# Mutating an antibody Fv against a bacterial glutaredoxin

The target was a glutaredoxin, a small thiol redox protein, from an unclassified Candidatus Omnitrophota bacterium.

Target sequence: MPALTLYYRDTCPYCQKVLNHLKQANISVTMKNVETAPANREELITIGGKGQIPCLVIDGKALYESDGIVTWFKKNYKK

Starting Fv: VH: QVQLQQSGAELAKPGASVNLSCKASGYTFKDYSLHWVKQRPGQGLEWIGYIYPEYDKISYNQQFKDKATLTADKSSSTAYMQLSRLTYEDSSVYYCARLEFTESDSSLGEGVWGTGTTVTVSS VL: DVLMTQIPLSLPVSLGDQASISCRSSQNLLYSGGNYYLEWYLQKPGQSPKLLIYKASNRASGVPDRFSGSGSGTDFTLKISRVEAEDLGVYYCFQNFAALFTFGSGTKLEIK

Folding the sequences together gives this model.
């Protein structure tokens, strides 16, 4: 499996869509909360060029948009 | 339209507890965070915490972590805040608010506040 | 914690004056595409706060265009081009960038 890091905040409904999918699918990834630790947003901006959340970083490459992230997990994540 | 209806004024003695309620209408209650804010007489606004009802996600301002307990009942679209071990410093107006508005909708800036509940702590 | 410093604390005006209120955050509030986690609220006497401006510069629904928000990074300004009696009250800036979410100390707009 590639290195996976999810950048998110709890008050964002689109982030909750991704988080709910991970919970239902019993998927565990590195989690970086930008709401409680603002330095994580600075990291995300450096990696992907913008601080938009949710964002899945896959081997250092940013994937934005909650629907695309959920689709990526459904298609590519193997337990 | 979006409305947050708060429970009536509370008069309590020091050391007691009170329960405040906030009933939401006009939107899907479980899908948004609901925030609580304190305002002492003649003073500014202090953020207490939020609850995100769909996932029972709760976050507190550290100053309020031992004072306030947030819950929600999705079936009645009602959020609750219990204030415990009341002191005179807890005498305030307490607001519930849908403050999160936002990255996802960008459309109109529809943040909504309840009418407030006055809590008076007096011997 | 993100500290919000609001200036002035009291702003006496005559009706028809331009008013300007400053808010400075201890951290950059940028989230995406030039948008900022900065809101302005007005609390009129005896009322709950009402949202005026979100994302630093967008007027909320029903807010007159005499209100404008501007700024970037850590420095934000609310302007009222011509103050009317209904504009009197206390103005708060608010950041929802990071927990703990925080309000500025407020600016009381009042008739001098």
């Amino acid at each position: 499996m590639p290195a996976l890091t999810l950048y998110y905040r709890d008050t964002c409904p689109y982030c909750q869509k991704v988080l709910n999918h991970l919970k239902q699918a019993n998927i565990s990834v590195t989690m970086k909360n930008v709401e409680t630790a603002p330095a994580n947003r600075e990291e995300l901006i450096t990696i992907g060029g913008k601080g938009q959340i949710p964002c899945l970083v896959i081997d250092g490459k940013a994937l934005y948009e909650s629907d695309g992230i959920v689709t990526w997990f459904k298609k590519n994540y193997k337990k | 339209q979006v409305q947050l209806q708060q429970s009536g004024a509370e008069l309590a003695k020091p050391g007691a507890s009170v329960n405040l309620s906030c009933k939401a209408s006009g939107y899907t209650f479980k899908d948004y965070s609901l925030h609580w804010v304190k305002q002492r007489p003649g003073q500014g606004l202090e953020w207490i915490g939020y609850i995100y009802p769909e996932y029972d996600k709760i976050s507190y301002n550290q100053q309020f972590k031992d004072k306030a307990t947030l819950t929600a009942d999705k079936s009645s679209s009602t959020a609750y805040m219990q204030l415990s071990r009341l002191t005179y410093e807890d005498s305030s107006v307490y607001y519930c608010a849908r403050l999160e508005f936002t990255e996802s909708d960008s459309s109109l800036g529809e943040g909504v506040w309840g009418t407030g509940t006055t809590v008076t702590v007096s011997s | 914690d993100v500290l919000m410093t609001q200036i002035p604390l009291s702003l006496p005006v005559s009706l028809g004056d331009q008013a300007s209120i400053s808010c400075r955050s201890s951290q950059n509030l940028l989230y995406s595409g030039g948008n900022y986690y900065l809101e302005w609220y007005l609390q009129k006497p005896g009322q709950s706060p009402k949202l005026l401006i979100y994302k630093a510069s967008n007027r909320a629904s029903g807010v007159p265009d005499r209100f404008s928000g501007s700024g970037s990074g850590t420095d934000f300004t609310l302007k009222i081009s011509r103050v009317e009696a209904e504009d009197l009250g206390v103005y708060y800036c608010f950041q929802n960038f990071a927990a703990l979410f925080t309000f500025g100390s407020g600016t009381k707009l009042e008739i001098k």

The site considered here spanned target residues R9 to N20, V34 to I45, K50 to I53 and Y64 to D67, mostly loop and helix. Binder residues carry H: or L: for the heavy or light chain and are numbered sequentially along each chain; target residues have no prefix. All structures and outcomes below are a model's predictions, plausible but never verified by experiment.

## Trial 1: H:D31E, H:S104Q, L:Y31D and L:N96S

These mutations altered CDR-H1, H3, L1 and L3 of the starting Fv, which had no reliable pose. Predicted binding weakened relative to the start. The variant could not be placed reliably either, so no contacts explained the result.

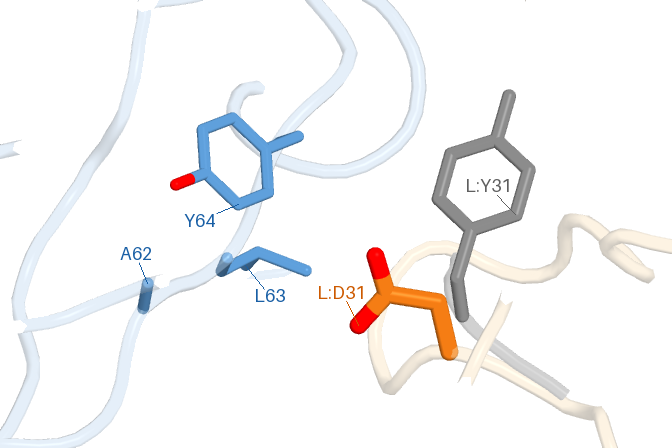
L:Y31D near target A62, L63 and Y64, with the old binder laid onto the new pose (old side chain gray, new orange, target blue). Each close-up shows one of several predicted models, with close polar atoms joined by dashes; some don't hold up in repeat predictions, and the text doesn't count them.

## Trial 2: L:F97Y

This added a hydroxyl to a CDR-L3 ring whose contacts were unknown. With it, predicted binding went up, and the variant became the working design. A credible pose emerged, with L:Y97 against P38 and R41. Tyrosine may have suited this partly polar surface by keeping the ring while offering a more polar tip.

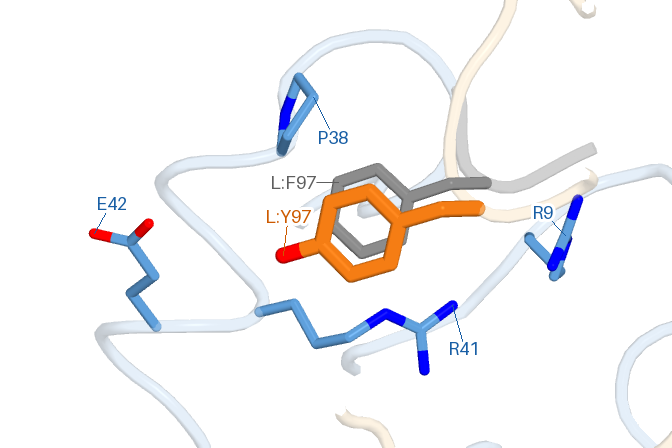
L:F97Y with target R9, P38, R41 and E42.

## Trial 3: H:F101P

Proline replaced a CDR-H3 phenylalanine that rested on R9 and T11. The computed call was worse, and the pose became uncertain. Proline both removes the aromatic surface and restricts the backbone, and either could have unsettled the loop.

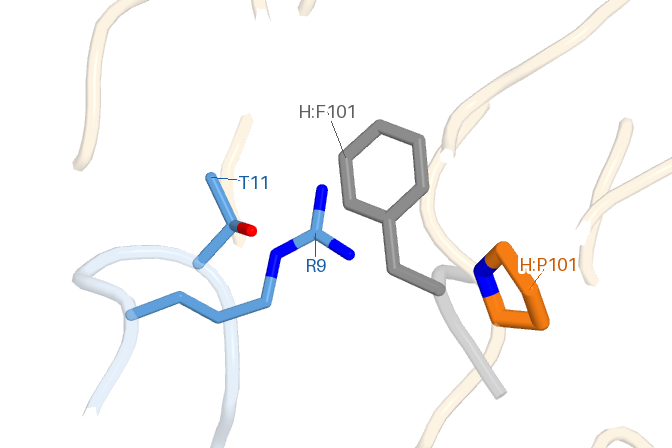
H:F101P with target R9 and T11.

## Trial 4: H:E103D, H:S106K, L:A98V and L:A99L

In CDR-H3, H:E103 formed salt bridges with R9 and R41 and touched C12 and I53, while H:S106 had no consistent partner. In CDR-L3, L:A98 touched P38, and L:A99 made a backbone-to-backbone hydrogen bond with E35. The modelled interaction benefited, and all four mutations were carried forward.

The shorter H:D103 bridged only to R41, but lay against Q52 and I53 and hydrogen-bonded to the I53 backbone. L:V98 reached T36 as well as P38, and L:L99 added packing on E35 to its backbone bond. H:K106 found no steady partner. Nearby, L:Y31 gained R41 and L:Y97 lost P38. A snugger acid or a fuller CDR-L3 may have helped, but no mutation was isolated.

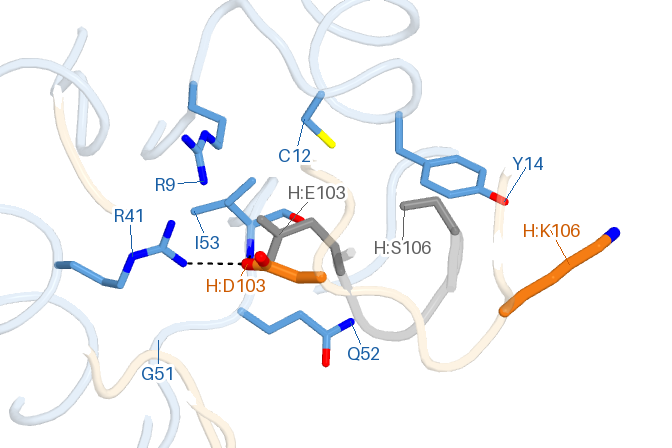
H:E103D and H:S106K with target R9, Y14, R41, Q52 and I53.

## Trial 5: H:D103E, L:N96D, L:V98Q and L:L99R

This lengthened the acid at R41 again, put a charge on L:N96, whose backbone bonded to R9, and made the side chains on T36, P38 and E35 polar. Predicted binding weakened sharply relative to the working design, and no dependable pose remained. Lost hydrophobic packing in CDR-L3 was one plausible cause among several.

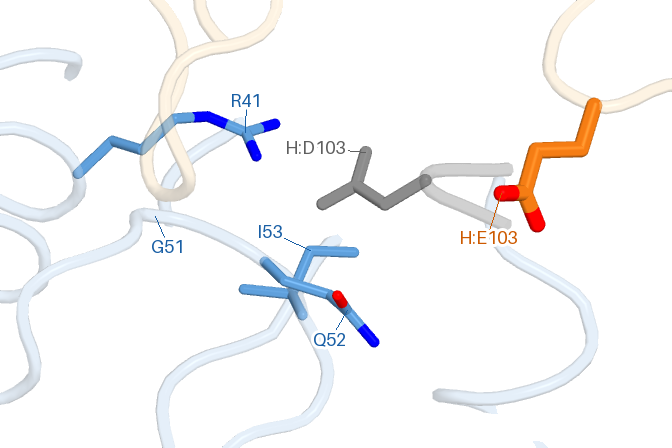
H:D103E laid onto the earlier pose, with target R41, G51, Q52 and I53.

## Trial 6: H:L108T and L:L30R

Both leucines were peripheral: H:L108 in CDR-H3 grazed P13, and L:L30 in CDR-L1 grazed R41 and I45. With the pair replaced, predicted binding went down.

H:T108 made no lasting contact, while L:R30 formed a salt bridge with E42 and lay on I45. H:D103 regained R9 but lost Q52 and its I53 hydrogen bond, and L:Y31 left R41. The new charge pairs apparently did not make up for those losses.

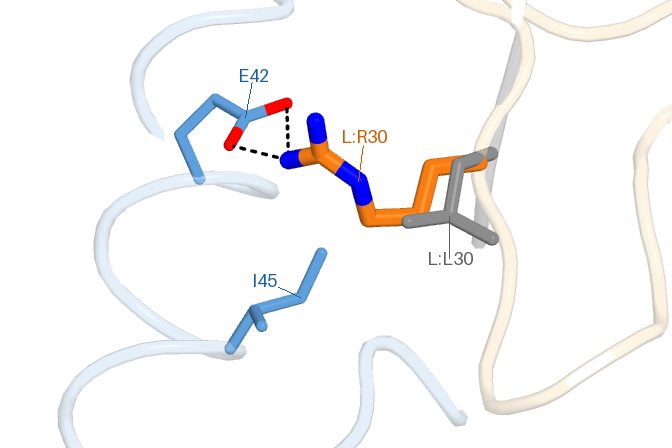
L:L30R with target E42 and I45.

## Trial 7: H:H35D, H:Y55S, L:L30Y and L:Y31R

H:H35 in CDR-H1 brushed T11, and L:L30 brushed R41 and I45. The tyrosines were more engaged: H:Y55 in CDR-H2 covered Q16 and N20, and L:Y31 leaned on R41 while its backbone bonded to that of G51. The predicted call was far worse, with no trustworthy pose. An arginine beside R41 could have been repelled, though the other mutations may have mattered as much.

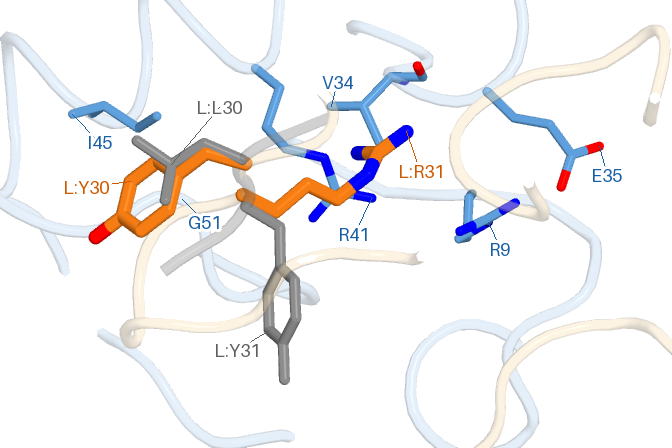
L:Y31R and L:L30Y laid onto the earlier pose, with target R9, R41, I45 and G51.

## Trial 8: H:Y55F and L:Y97G

This removed the hydroxyl from the tyrosine on Q16 and N20, and the whole side chain from the CDR-L3 tyrosine on R41. The modelled interaction suffered badly, and the Fv could no longer be placed with confidence. Glycine was the likelier culprit, since it removes packing and loosens the loop at a position already sensitive in trial 2, but it was not tested alone.

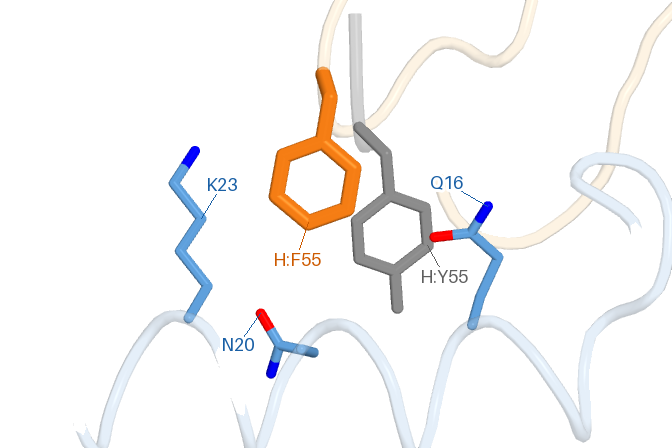
H:Y55F laid onto the earlier pose, with target Q16, N20 and K23.

## Trial 9: L:N96D

Here the asparagine whose backbone bonded to R9 was mutated on its own. Predicted binding weakened relative to the working design.

L:D96 kept that bond but formed no salt bridge. H:F101 traded R9 for P13, and H:D103 gained R9 while losing Q52 and its I53 hydrogen bond. The extra charge seemed to rearrange the neighbours of R9 without finding a partner itself.

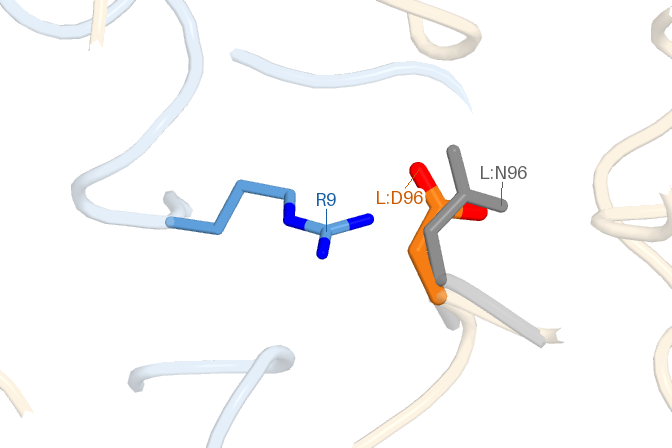
L:N96D with target R9.

## Trial 10: L:Y31L

Leucine replaced the CDR-L1 tyrosine that lay on R41 and shared a backbone bond with G51. With this mutation, predicted binding went down.

L:L31 kept the G51 bond but touched Q52 instead of R41. L:S32 picked up K50, and H:D103 lost its I53 hydrogen bond. In these surroundings, leucine apparently could not replace the ring's packing against R41.

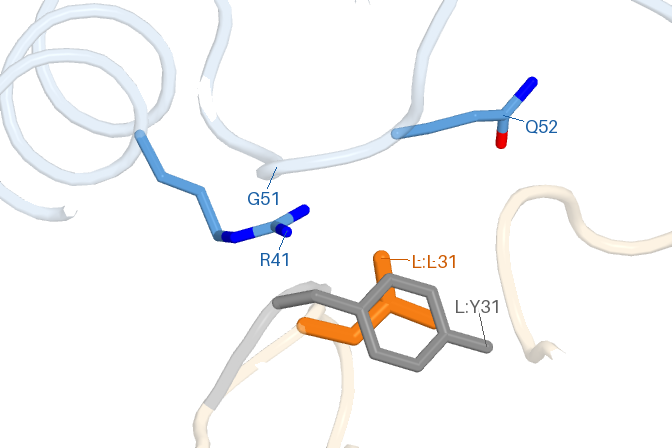
L:Y31L with target R41, G51 and Q52.

## Trial 11: H:D31T and H:Y52E

H:D31 only skimmed P13, whereas H:Y52 in CDR-H2 sat against T11 and Q16. The computed call was far worse, and the pose was no longer reliable. Trading a ring for an acid near D10 could have cost packing and added repulsion, although H:D31T may also have contributed.

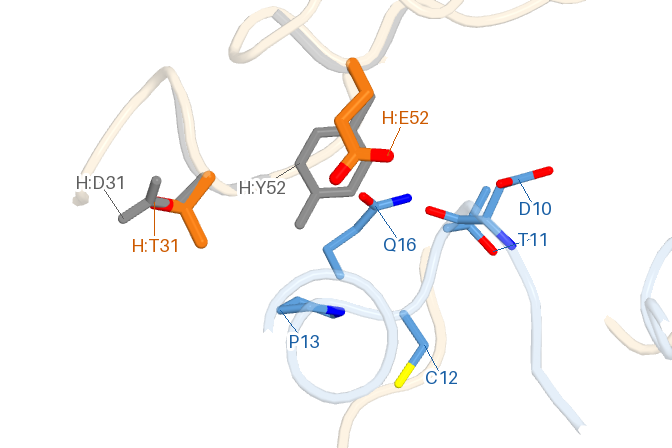
H:Y52E and H:D31T laid onto the earlier pose, with target D10, T11, P13 and Q16.

## Trial 12: L:Y31F

This took only the hydroxyl from the CDR-L1 ring on R41. The predicted interaction was essentially unaffected, and the working design kept tyrosine. L:F31 preserved both the R41 packing and the G51 bond, suggesting that the hydroxyl added little.

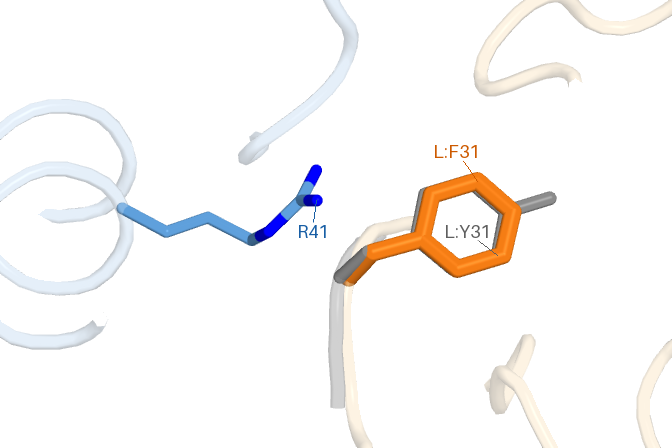
L:Y31F with target R41.

## Trial 13: L:Y31L and L:Y37L

The tyrosine at R41 and G51 again became leucine, this time together with L:Y37, a CDR-L1 neighbour in marginal contact with R9 and R41. Predicted binding improved greatly, and both mutations entered the working design.

L:L31 now nestled against R41, G51 and Q52 and kept its backbone bond, while L:L37 stayed marginal. H:D103 bridged both R9 and R41 and packed against R41. It left Q52 and exchanged its earlier I53 hydrogen bond for a backbone-to-backbone one. Since L:Y31L alone had hurt, the smaller side chain at L:37 probably gave the loops room to settle around the arginines. L:Y37L was never tried alone.

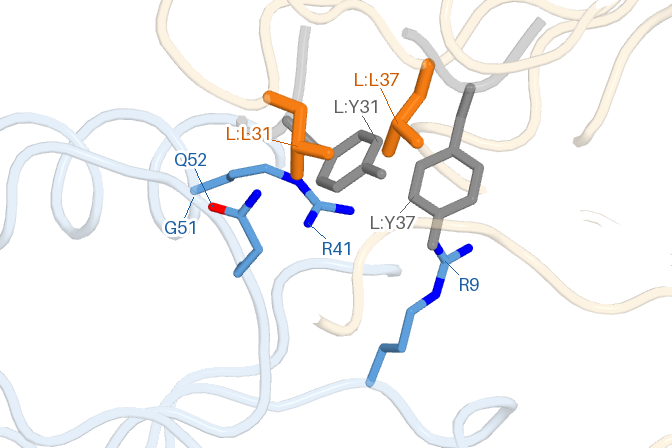
L:Y31L and L:Y37L with target R9, R41, G51 and Q52.

## Trial 14: H:Y50F and H:F101L

H:Y50 in CDR-H2 touched T11 and hydrogen-bonded to E35, while H:F101 covered R9 and T11. With both mutated, predicted binding went down.

Both replacements kept T11, but the E35 bond and R9 packing disappeared. H:D103 also lost its R41 packing and I53 backbone bond, and H:D105 lost a salt bridge to K50. Either mutation could have loosened CDR-H3.

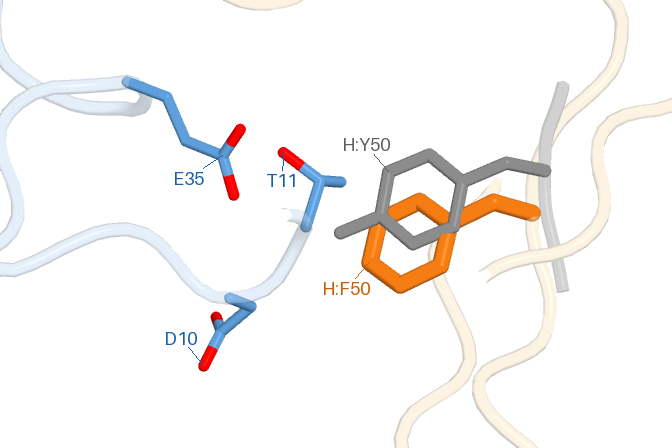
H:Y50F with target D10, T11 and E35.

## Trial 15: H:Y50L

This time only the tyrosine on T11 and E35 was changed. The predicted call was worse.

H:L50 still touched T11 but could not bond to E35. H:D105 shifted from K50 toward E65 and S66, and L:V98 lost T36. Both variants at H:50 lacked the hydroxyl, which suggested that the E35 bond mattered.

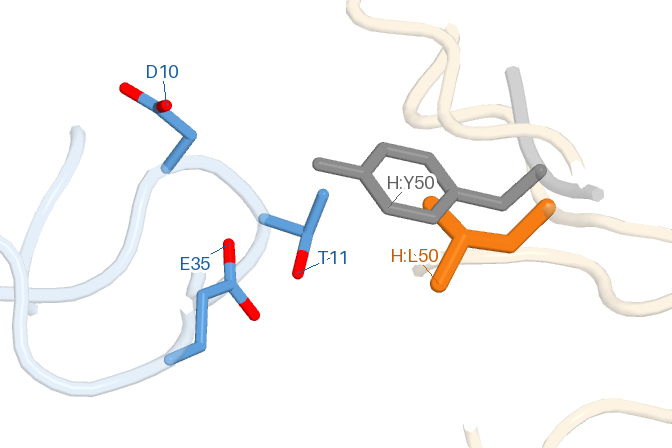
H:Y50L with target D10, T11 and E35.

## The final design

The best design came from trial 13 and was predicted to bind far better than the start, with a confidently modelled interface. It carried H:E103D, H:S106K, L:Y31L, L:Y37L, L:F97Y, L:A98V and L:A99L.

Final Fv: VH: QVQLQQSGAELAKPGASVNLSCKASGYTFKDYSLHWVKQRPGQGLEWIGYIYPEYDKISYNQQFKDKATLTADKSSSTAYMQLSRLTYEDSSVYYCARLEFTDSDKSLGEGVWGTGTTVTVSS VL: DVLMTQIPLSLPVSLGDQASISCRSSQNLLLSGGNYLLEWYLQKPGQSPKLLIYKASNRASGVPDRFSGSGSGTDFTLKISRVEAEDLGVYYCFQNYVLLFTFGSGTKLEIK

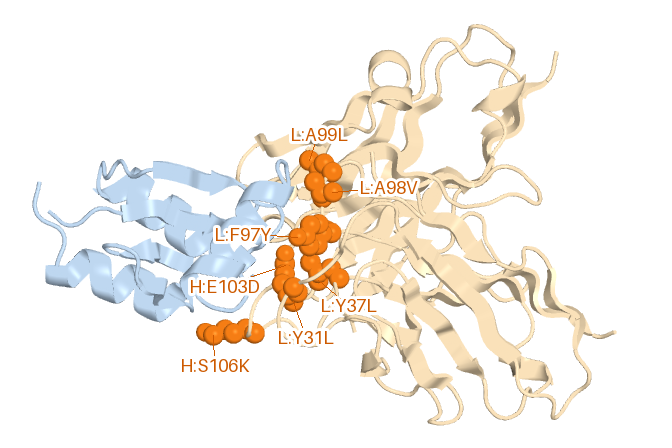
The final complex, with the target pale blue, the binder pale orange and side chains that differ from the start as orange spheres.

## What this target wants from a binder

The predictions favored a short acid at H:103, paired with R9 and R41 and held against the I53 backbone. Around it they favored aromatic residues: H:F101 on R9 and T11, H:Y50 on T11 with its hydroxyl available to E35, L:Y97 on P38 and R41, and probably H:Y52 on T11 and Q16. Aliphatic side chains at L:98 and L:99 suited the E35 to P38 stretch, though they were only tested in groups. At L:31, either aromatic ring served, and leucine was favored only alongside L:L37.

The final model also paired H:K57 with D10, H:D105 with K50, and H:K106 with E65 and D67. That last lysine sat near the like-charged K17 and had no steady contact when introduced, so its value remained uncertain.

The predictions argued against proline at H:101, an acid at L:96, and combinations that put glycine at L:97, an acid at H:52 or arginine into CDR-L1. New salt bridges did not improve predicted binding when H:D103 was left without a hydrogen bond to I53.